# Shaping a nanobody against a DUF5678 domain

The binder covers a patch of an Asgard group DUF5678 domain-containing protein, where a helical surface lies beside a strand.

Target sequence: MSVLIKNVKKELYARFKAKAAMKGLKLSEAFEEAMIKWINEDSPQTEEDKERALNNATLRRIRAELIKEHENEWVVISSGKLIGIYTDRERAIKAIRENNLEGKCNIVTPVKPLRRKVSIRYRRKE

Starting nanobody: EVQLVESGGGVVQPGGSLRLSCVASRIDSGYNVMAWYRQTPGNQRDWLATIGVNGTTNYADSVKGRFTVSRDNAKNTVYLQMNSLRPEDTALYYCRDLNYFYWGQGTLVTVSS

Numbering is sequential along each chain, not by an antibody scheme. The nanobody's CDR2 runs along the target strand around I83, while CDR3 and the framework meet the helical surface from target R61 to H70. Every structure and binding outcome here is predicted by computation, not measured. Each step mutates the template, meaning the best design so far, and is compared with it. Mutations are always in the binder.

## The strand and the helical surface

Step 1 makes D28->I and G52->S. In CDR1, D28 has no stable target contact, while G52 in CDR2 only grazes target I83. The pair is predicted to bind much better and becomes the template. I28 also makes no lasting contact, but S52 nestles against target G84 and Y86 and hydrogen-bonds to the I85 backbone. A small polar side chain plausibly secures the strand, though neither mutation is tested alone.

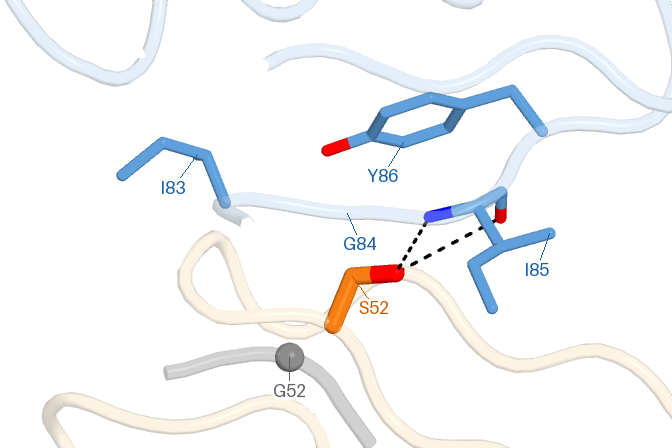
G52->S beside target I83 to Y86, with the old side chain gray, the new one orange and target residues blue. Here and below, any dashes link polar atoms that lie close in one sampled model; a bond that most other predictions lack is treated as absent in the text.

Step 2 combines S52->N, at that strand contact, with F101->Y in CDR3, where phenylalanine rests on target I62, E65 and L66. The variant underperforms badly in silico. N52 keeps the serine's contacts, whereas Y101 leaves I62 and L66 and hydrogen-bonds to target E29 and the R61 backbone. Its hydroxyl may draw the ring off a nonpolar seat.

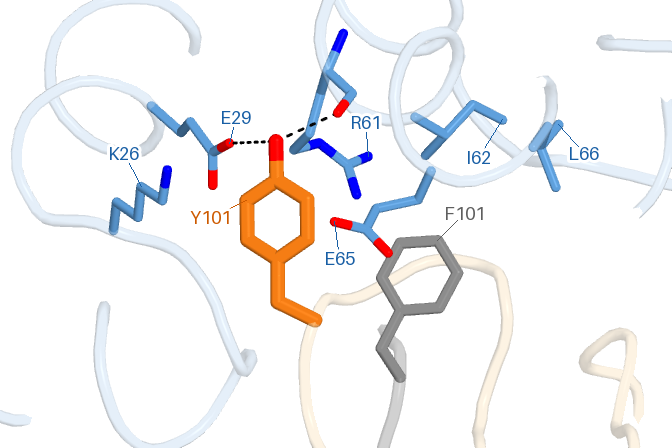
F101->Y with target K26, E29, R61, I62, E65 and L66.

Step 3 tries V53->I and R96->F. V53 lies against target I83 and pairs with its backbone; R96 forms a salt bridge with target E65. Predicted binding is far worse. I53 preserves the pairing, but F96 can only lean on E65, and binder F101 loses target L66. The missing charge pair is a likely contributor.

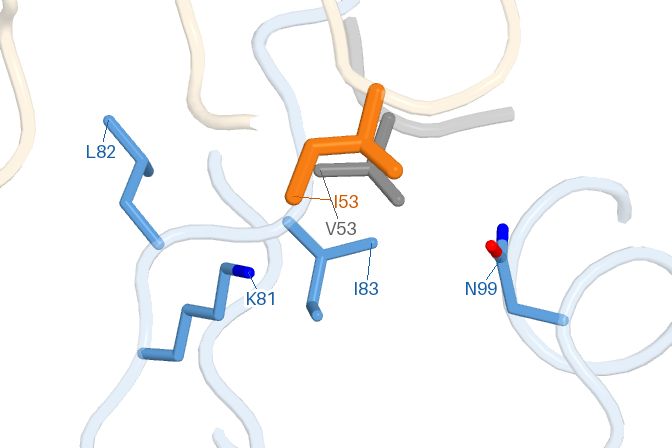
V53->I near target K81, L82, I83 and N99.

Step 4 pairs Y31->V, whose tyrosine brushes target K81 and L82, with S52->E at the contact with target G84 to Y86. The change is expected to reduce affinity sharply. No reliable complex emerges, so there are no new contacts to read. Glutamate may be too long, or its charge too costly to bury against the strand.

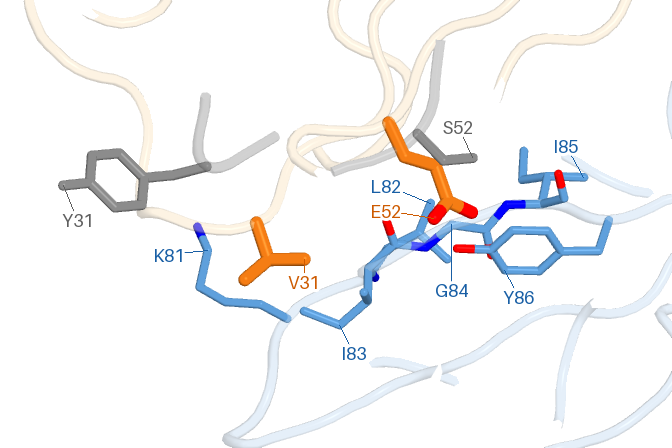
S52->E and Y31->V laid onto the earlier pose, beside target K81 to Y86.

Step 5 makes F101->H and Y102->L. F101 sits on target I62, E65 and L66, while Y102 has no persistent contact in this template. In silico, the result falls far behind. L102 stays free, and H101 touches target R61 and E65 but neither I62 nor L66. A more polar ring probably suits those aliphatic residues poorly.

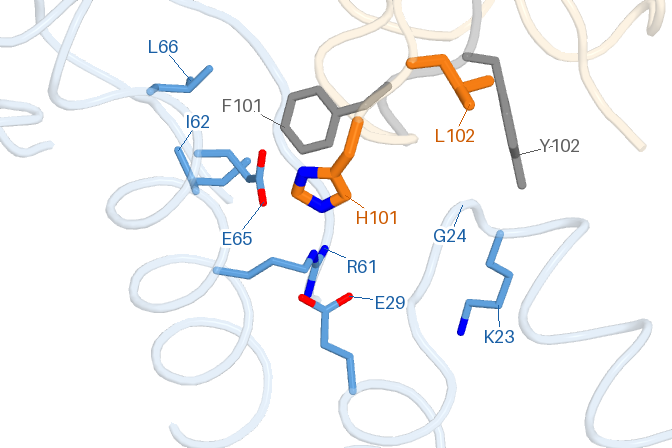
F101->H and Y102->L with target residues including R61, I62, E65 and L66.

Step 6 introduces S52->Q and N99->M. S52 bonds to the target I85 backbone; binder N99 bonds to target R61 through its own backbone, and also to the backbone of target L82. This design is predicted to bind much worse, and its placement is uncertain. Glutamine may crowd the strand, and methionine cannot replace an amide's hydrogen bonding.

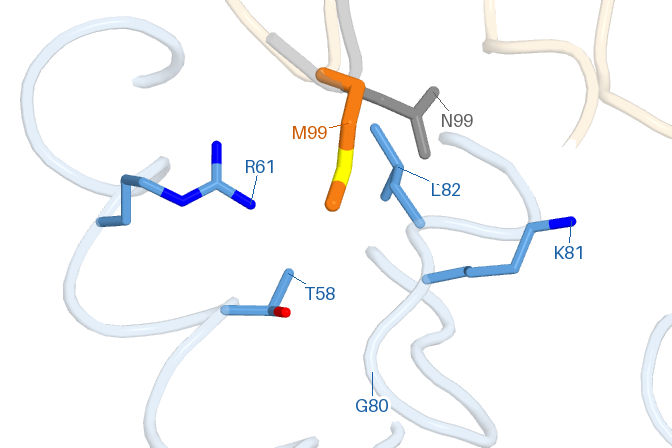
N99->M near target T58, R61, G80, K81 and L82.

## Around target Y86 and R91

Step 7 brings Y31->Q and T56->E. Y31 skims target K81 and L82, and T56 in CDR2 lies on target Y86. The variant outperforms the template in silico and replaces it. Q31 only just reaches K81, whereas E56 keeps the Y86 contact and adds a salt bridge to target R91. That charge pair is the likelier source of the gain.

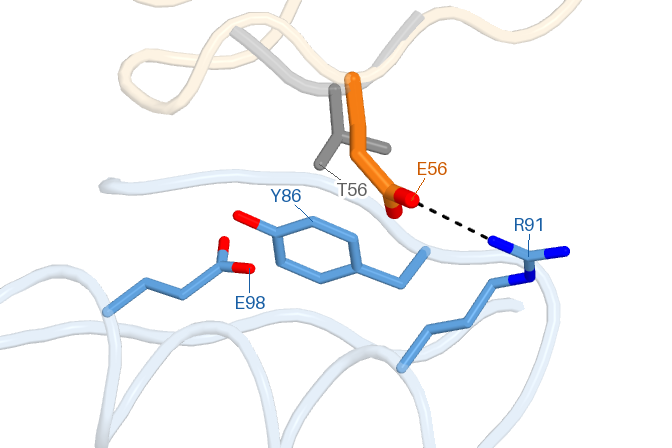
T56->E with target Y86, R91 and E98.

Step 8 makes N54->G and N58->L in CDR2. N54 touches target Y86 and hydrogen-bonds to it and to target E98; N58 bonds to the target I85 backbone. Together they are expected to enhance affinity, and both are carried forward. G54 makes only slight contact with target N99, L58 packs against I85, and binder T50 now rests on target H70. The added packing may outweigh the lost hydrogen bonds, which compete with water anyway.

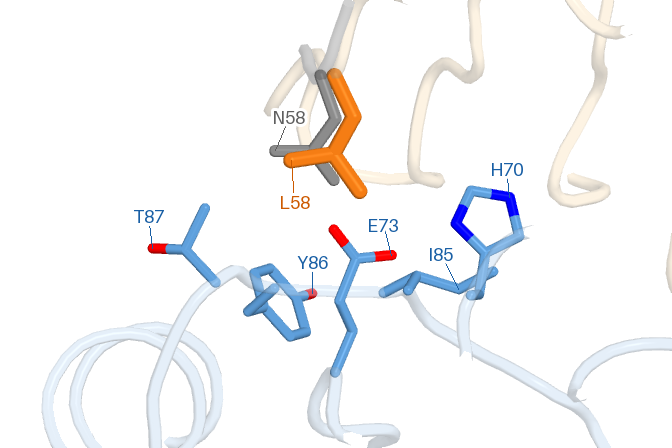
N58->L with target H70, E73, I85, Y86 and T87.

Step 9 tests E56->D and F101->G, altering the bridge to target R91 and the ring on target I62, E65 and L66. The pair is predicted to bind worse. D56 retains the bridge but lies near the like-charged target E98. G101 holds no stable contact, and binder L98 loses target L66. Both repulsion and lost nonpolar burial could contribute.

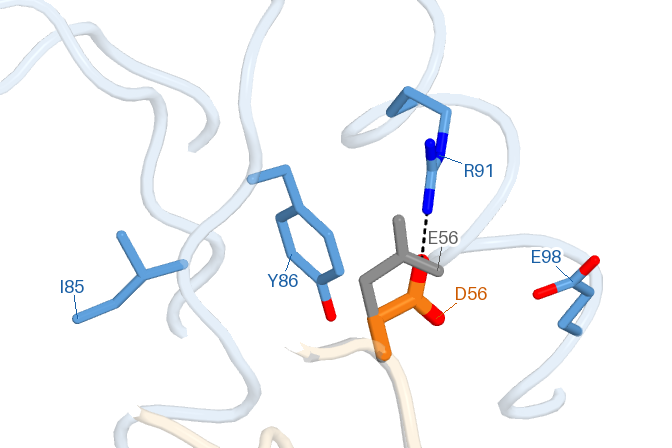
E56->D beside target I85, Y86, R91 and E98.

## Target H70, I85 and their neighbours

Step 10 combines L58->T with Y100->D in CDR3. L58 covers target I85, and Y100 leans on target R61. The variant underperforms in silico. T58 touches target Y86 and T87 instead, while D100 forms no lasting contact despite a charge complementary to R61. Binder T50 also loses target H70 and Y37 its bond to target E69, suggesting a disturbance beyond the mutated sites.

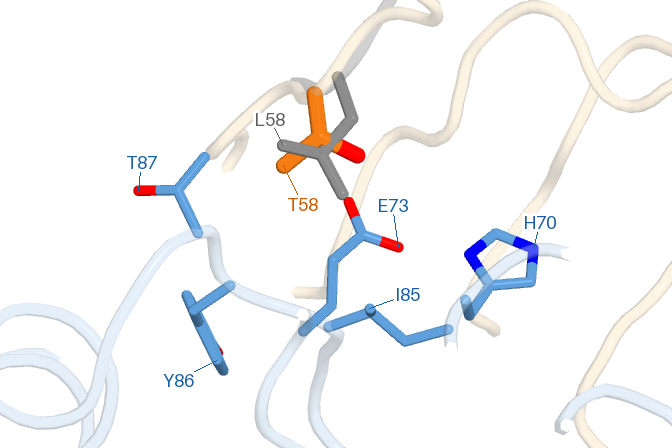
L58->T with target H70, E73, I85, Y86 and T87.

Step 11 makes T50->Q and E56->D. T50 packs against target H70 and hydrogen-bonds to it; E56 pairs with target R91. A large drop in affinity is expected. Q50 keeps the hydrogen bond but packs on target I85 instead. D56 again lies near target E98, this time without the bridge. The shorter acid appears to reach R91 less dependably.

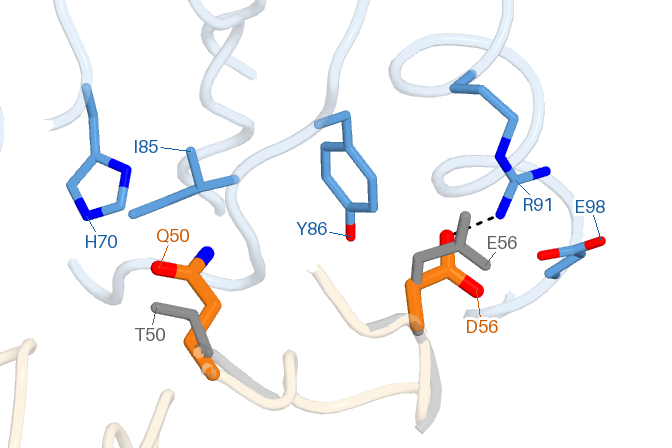
E56->D and T50->Q near target H70, I85, Y86, R91 and E98, with the old binder laid onto the new pose.

Step 12 tries L58->K and L98->M, replacing leucines that rest on target I85 and L66, respectively. Predicted binding is worse. K58 keeps I85 and gains a salt bridge to target E73 and a hydrogen bond to target T87. However, M98 only grazes target I62, L66 and L82, and binder T50 loses target H70. The new polar contacts apparently do not repay the looser packing.

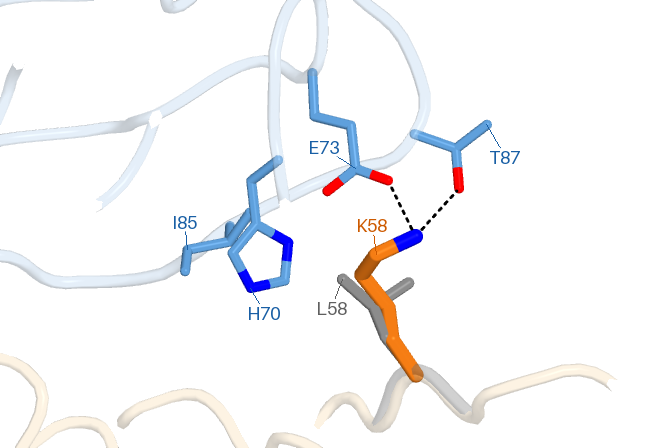
L58->K with target H70, E73, I85 and T87, the old binder laid onto the new pose.

Step 13 pairs L58->T, at the target I85 contact, with F101->W, at the seat formed by target I62, E65 and L66. The design trails the template in silico. W101 keeps that seat and adds target R61. T58 meets target E73 and Y86 rather than I85, and the T50 and Y37 contacts lapse as in step 10. This recurrence casts suspicion on threonine, without clearing tryptophan.

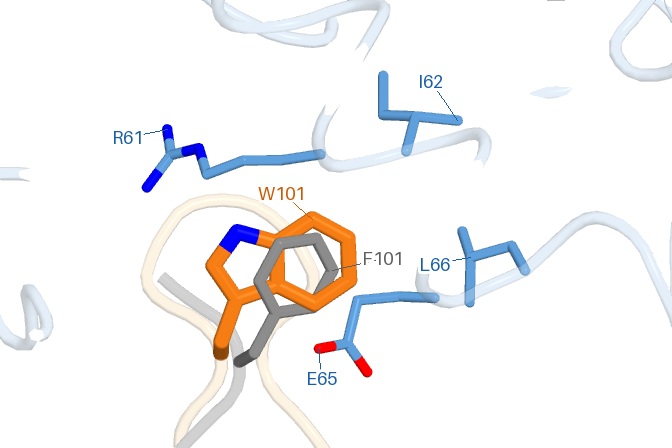
F101->W with target R61, I62, E65 and L66, the old binder laid onto the new pose.

## The strand backbone and target E65

Step 14 makes S52->L and R96->H, changing the hydrogen bond to target I85 and the salt bridge to target E65. The variant is predicted to bind far worse, with no trustworthy binding arrangement. Leucine's side chain cannot hydrogen-bond and histidine is mostly neutral, so both interactions may be lost.

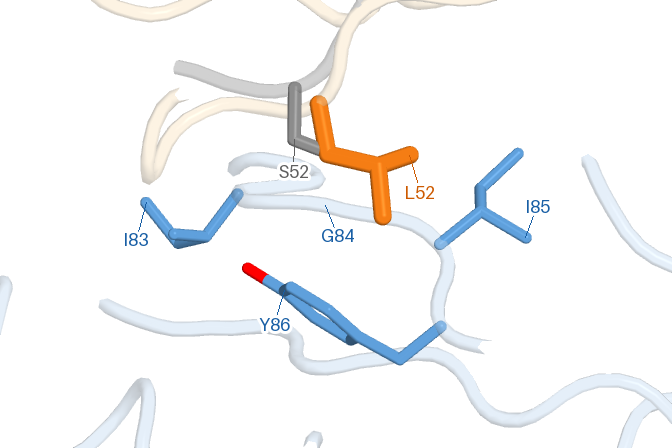
S52->L laid onto the earlier pose, beside target I83 to Y86.

Step 15 revisits the same contacts with target I85 and E65 through S52->R and R96->A. It underperforms by a wide margin in silico, and no convincing complex is found. Arginine probably overfills the space at the strand, while alanine offers E65 no countercharge.

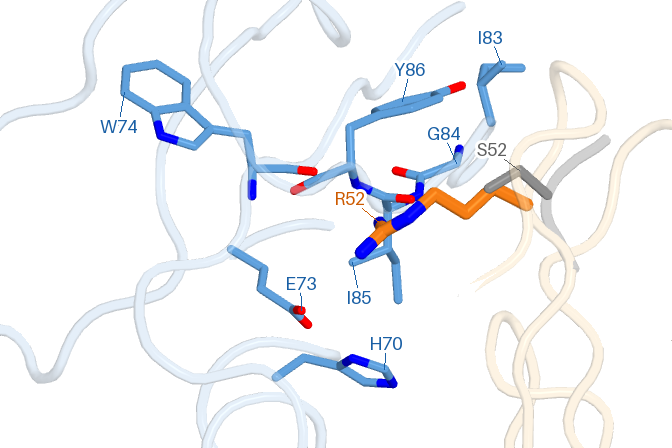
S52->R laid onto the earlier pose, near target H70, E73, W74 and I83 to Y86.

Step 16 introduces V33->Y and S52->T. V33 in CDR1 lies against target L82 and I83, and S52 against target G84 and Y86. Affinity is expected to fall steeply, and the binder's position is unresolved. Threonine keeps a hydroxyl, so its extra methyl or the bulky tyrosine may cause crowding; this pair cannot tell us which.

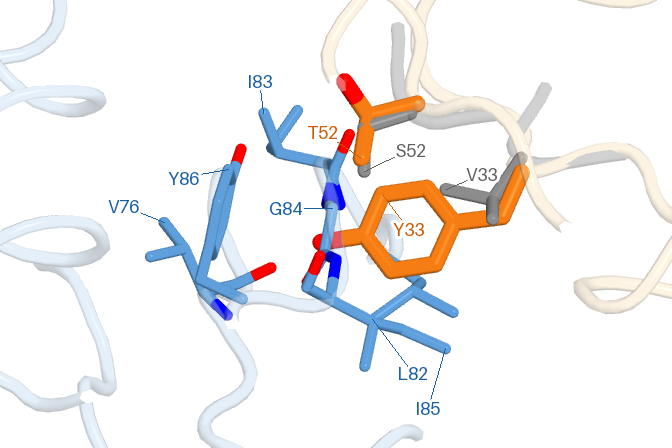
V33->Y and S52->T laid onto the earlier pose, near target V76 and L82 to Y86.

Step 17 makes Y100->D and F101->G, removing the rings on target R61 and on target I62, E65 and L66. This variant is predicted to bind worse. Neither replacement keeps a stable contact, and binder T50 loses target H70. Reduced coverage of the helical surface is a reasonable explanation.

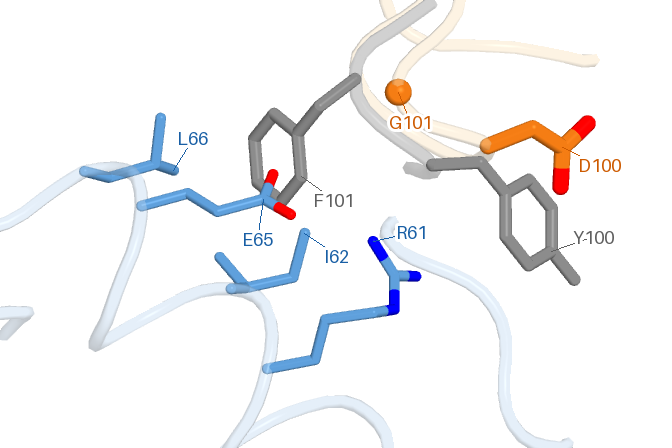
F101->G and Y100->D with target R61, I62, E65 and L66.

## The whole interface

The best design is the template from step 8, carrying D28->I, Y31->Q, G52->S, N54->G, T56->E and N58->L. It is predicted to bind far better than the starting nanobody, with a confidently modelled interface.

Final nanobody: EVQLVESGGGVVQPGGSLRLSCVASRIISGQNVMAWYRQTPGNQRDWLATISVGGETLYADSVKGRFTVSRDNAKNTVYLQMNSLRPEDTALYYCRDLNYFYWGQGTLVTVSS

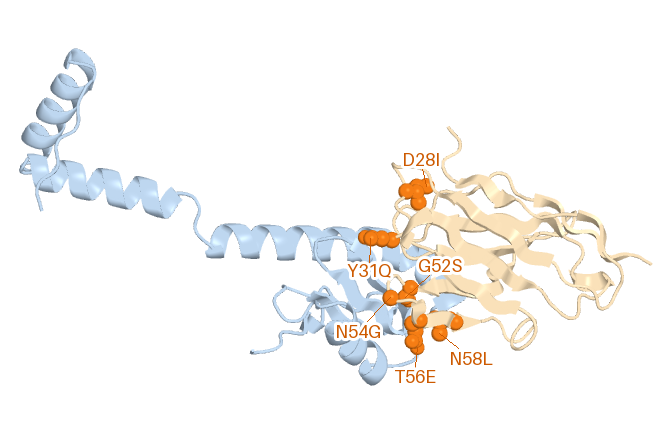
The final complex, with the target pale blue, the binder pale orange and side chains that differ from the start as orange spheres.

Because mutations come in pairs, the preferences at individual positions remain inferences. Along the target strand, the predictions favor a small hydrogen-bonding serine at binder position 52, compact valines at 33 and 53, and leucine at 58 covering target I85. They also favor a glutamate at 56, long enough to reach target R91.

On the helical surface, they favor arginine at binder position 96 opposite target E65, with L98 and F101 supplying nonpolar cover around target I62 and L66. Binder Y100 rests on target R61, N99 links R61 to the strand, and T50, W47 and Y37 hold target E69 and H70.

The predictions argue against bulky or charged residues at binder position 52, losing the positive charge at 96, shortening the acid at 56, and polar rings or glycine at 101. They also discourage gaining polar contacts at the expense of packing on target I85, L66 and H70.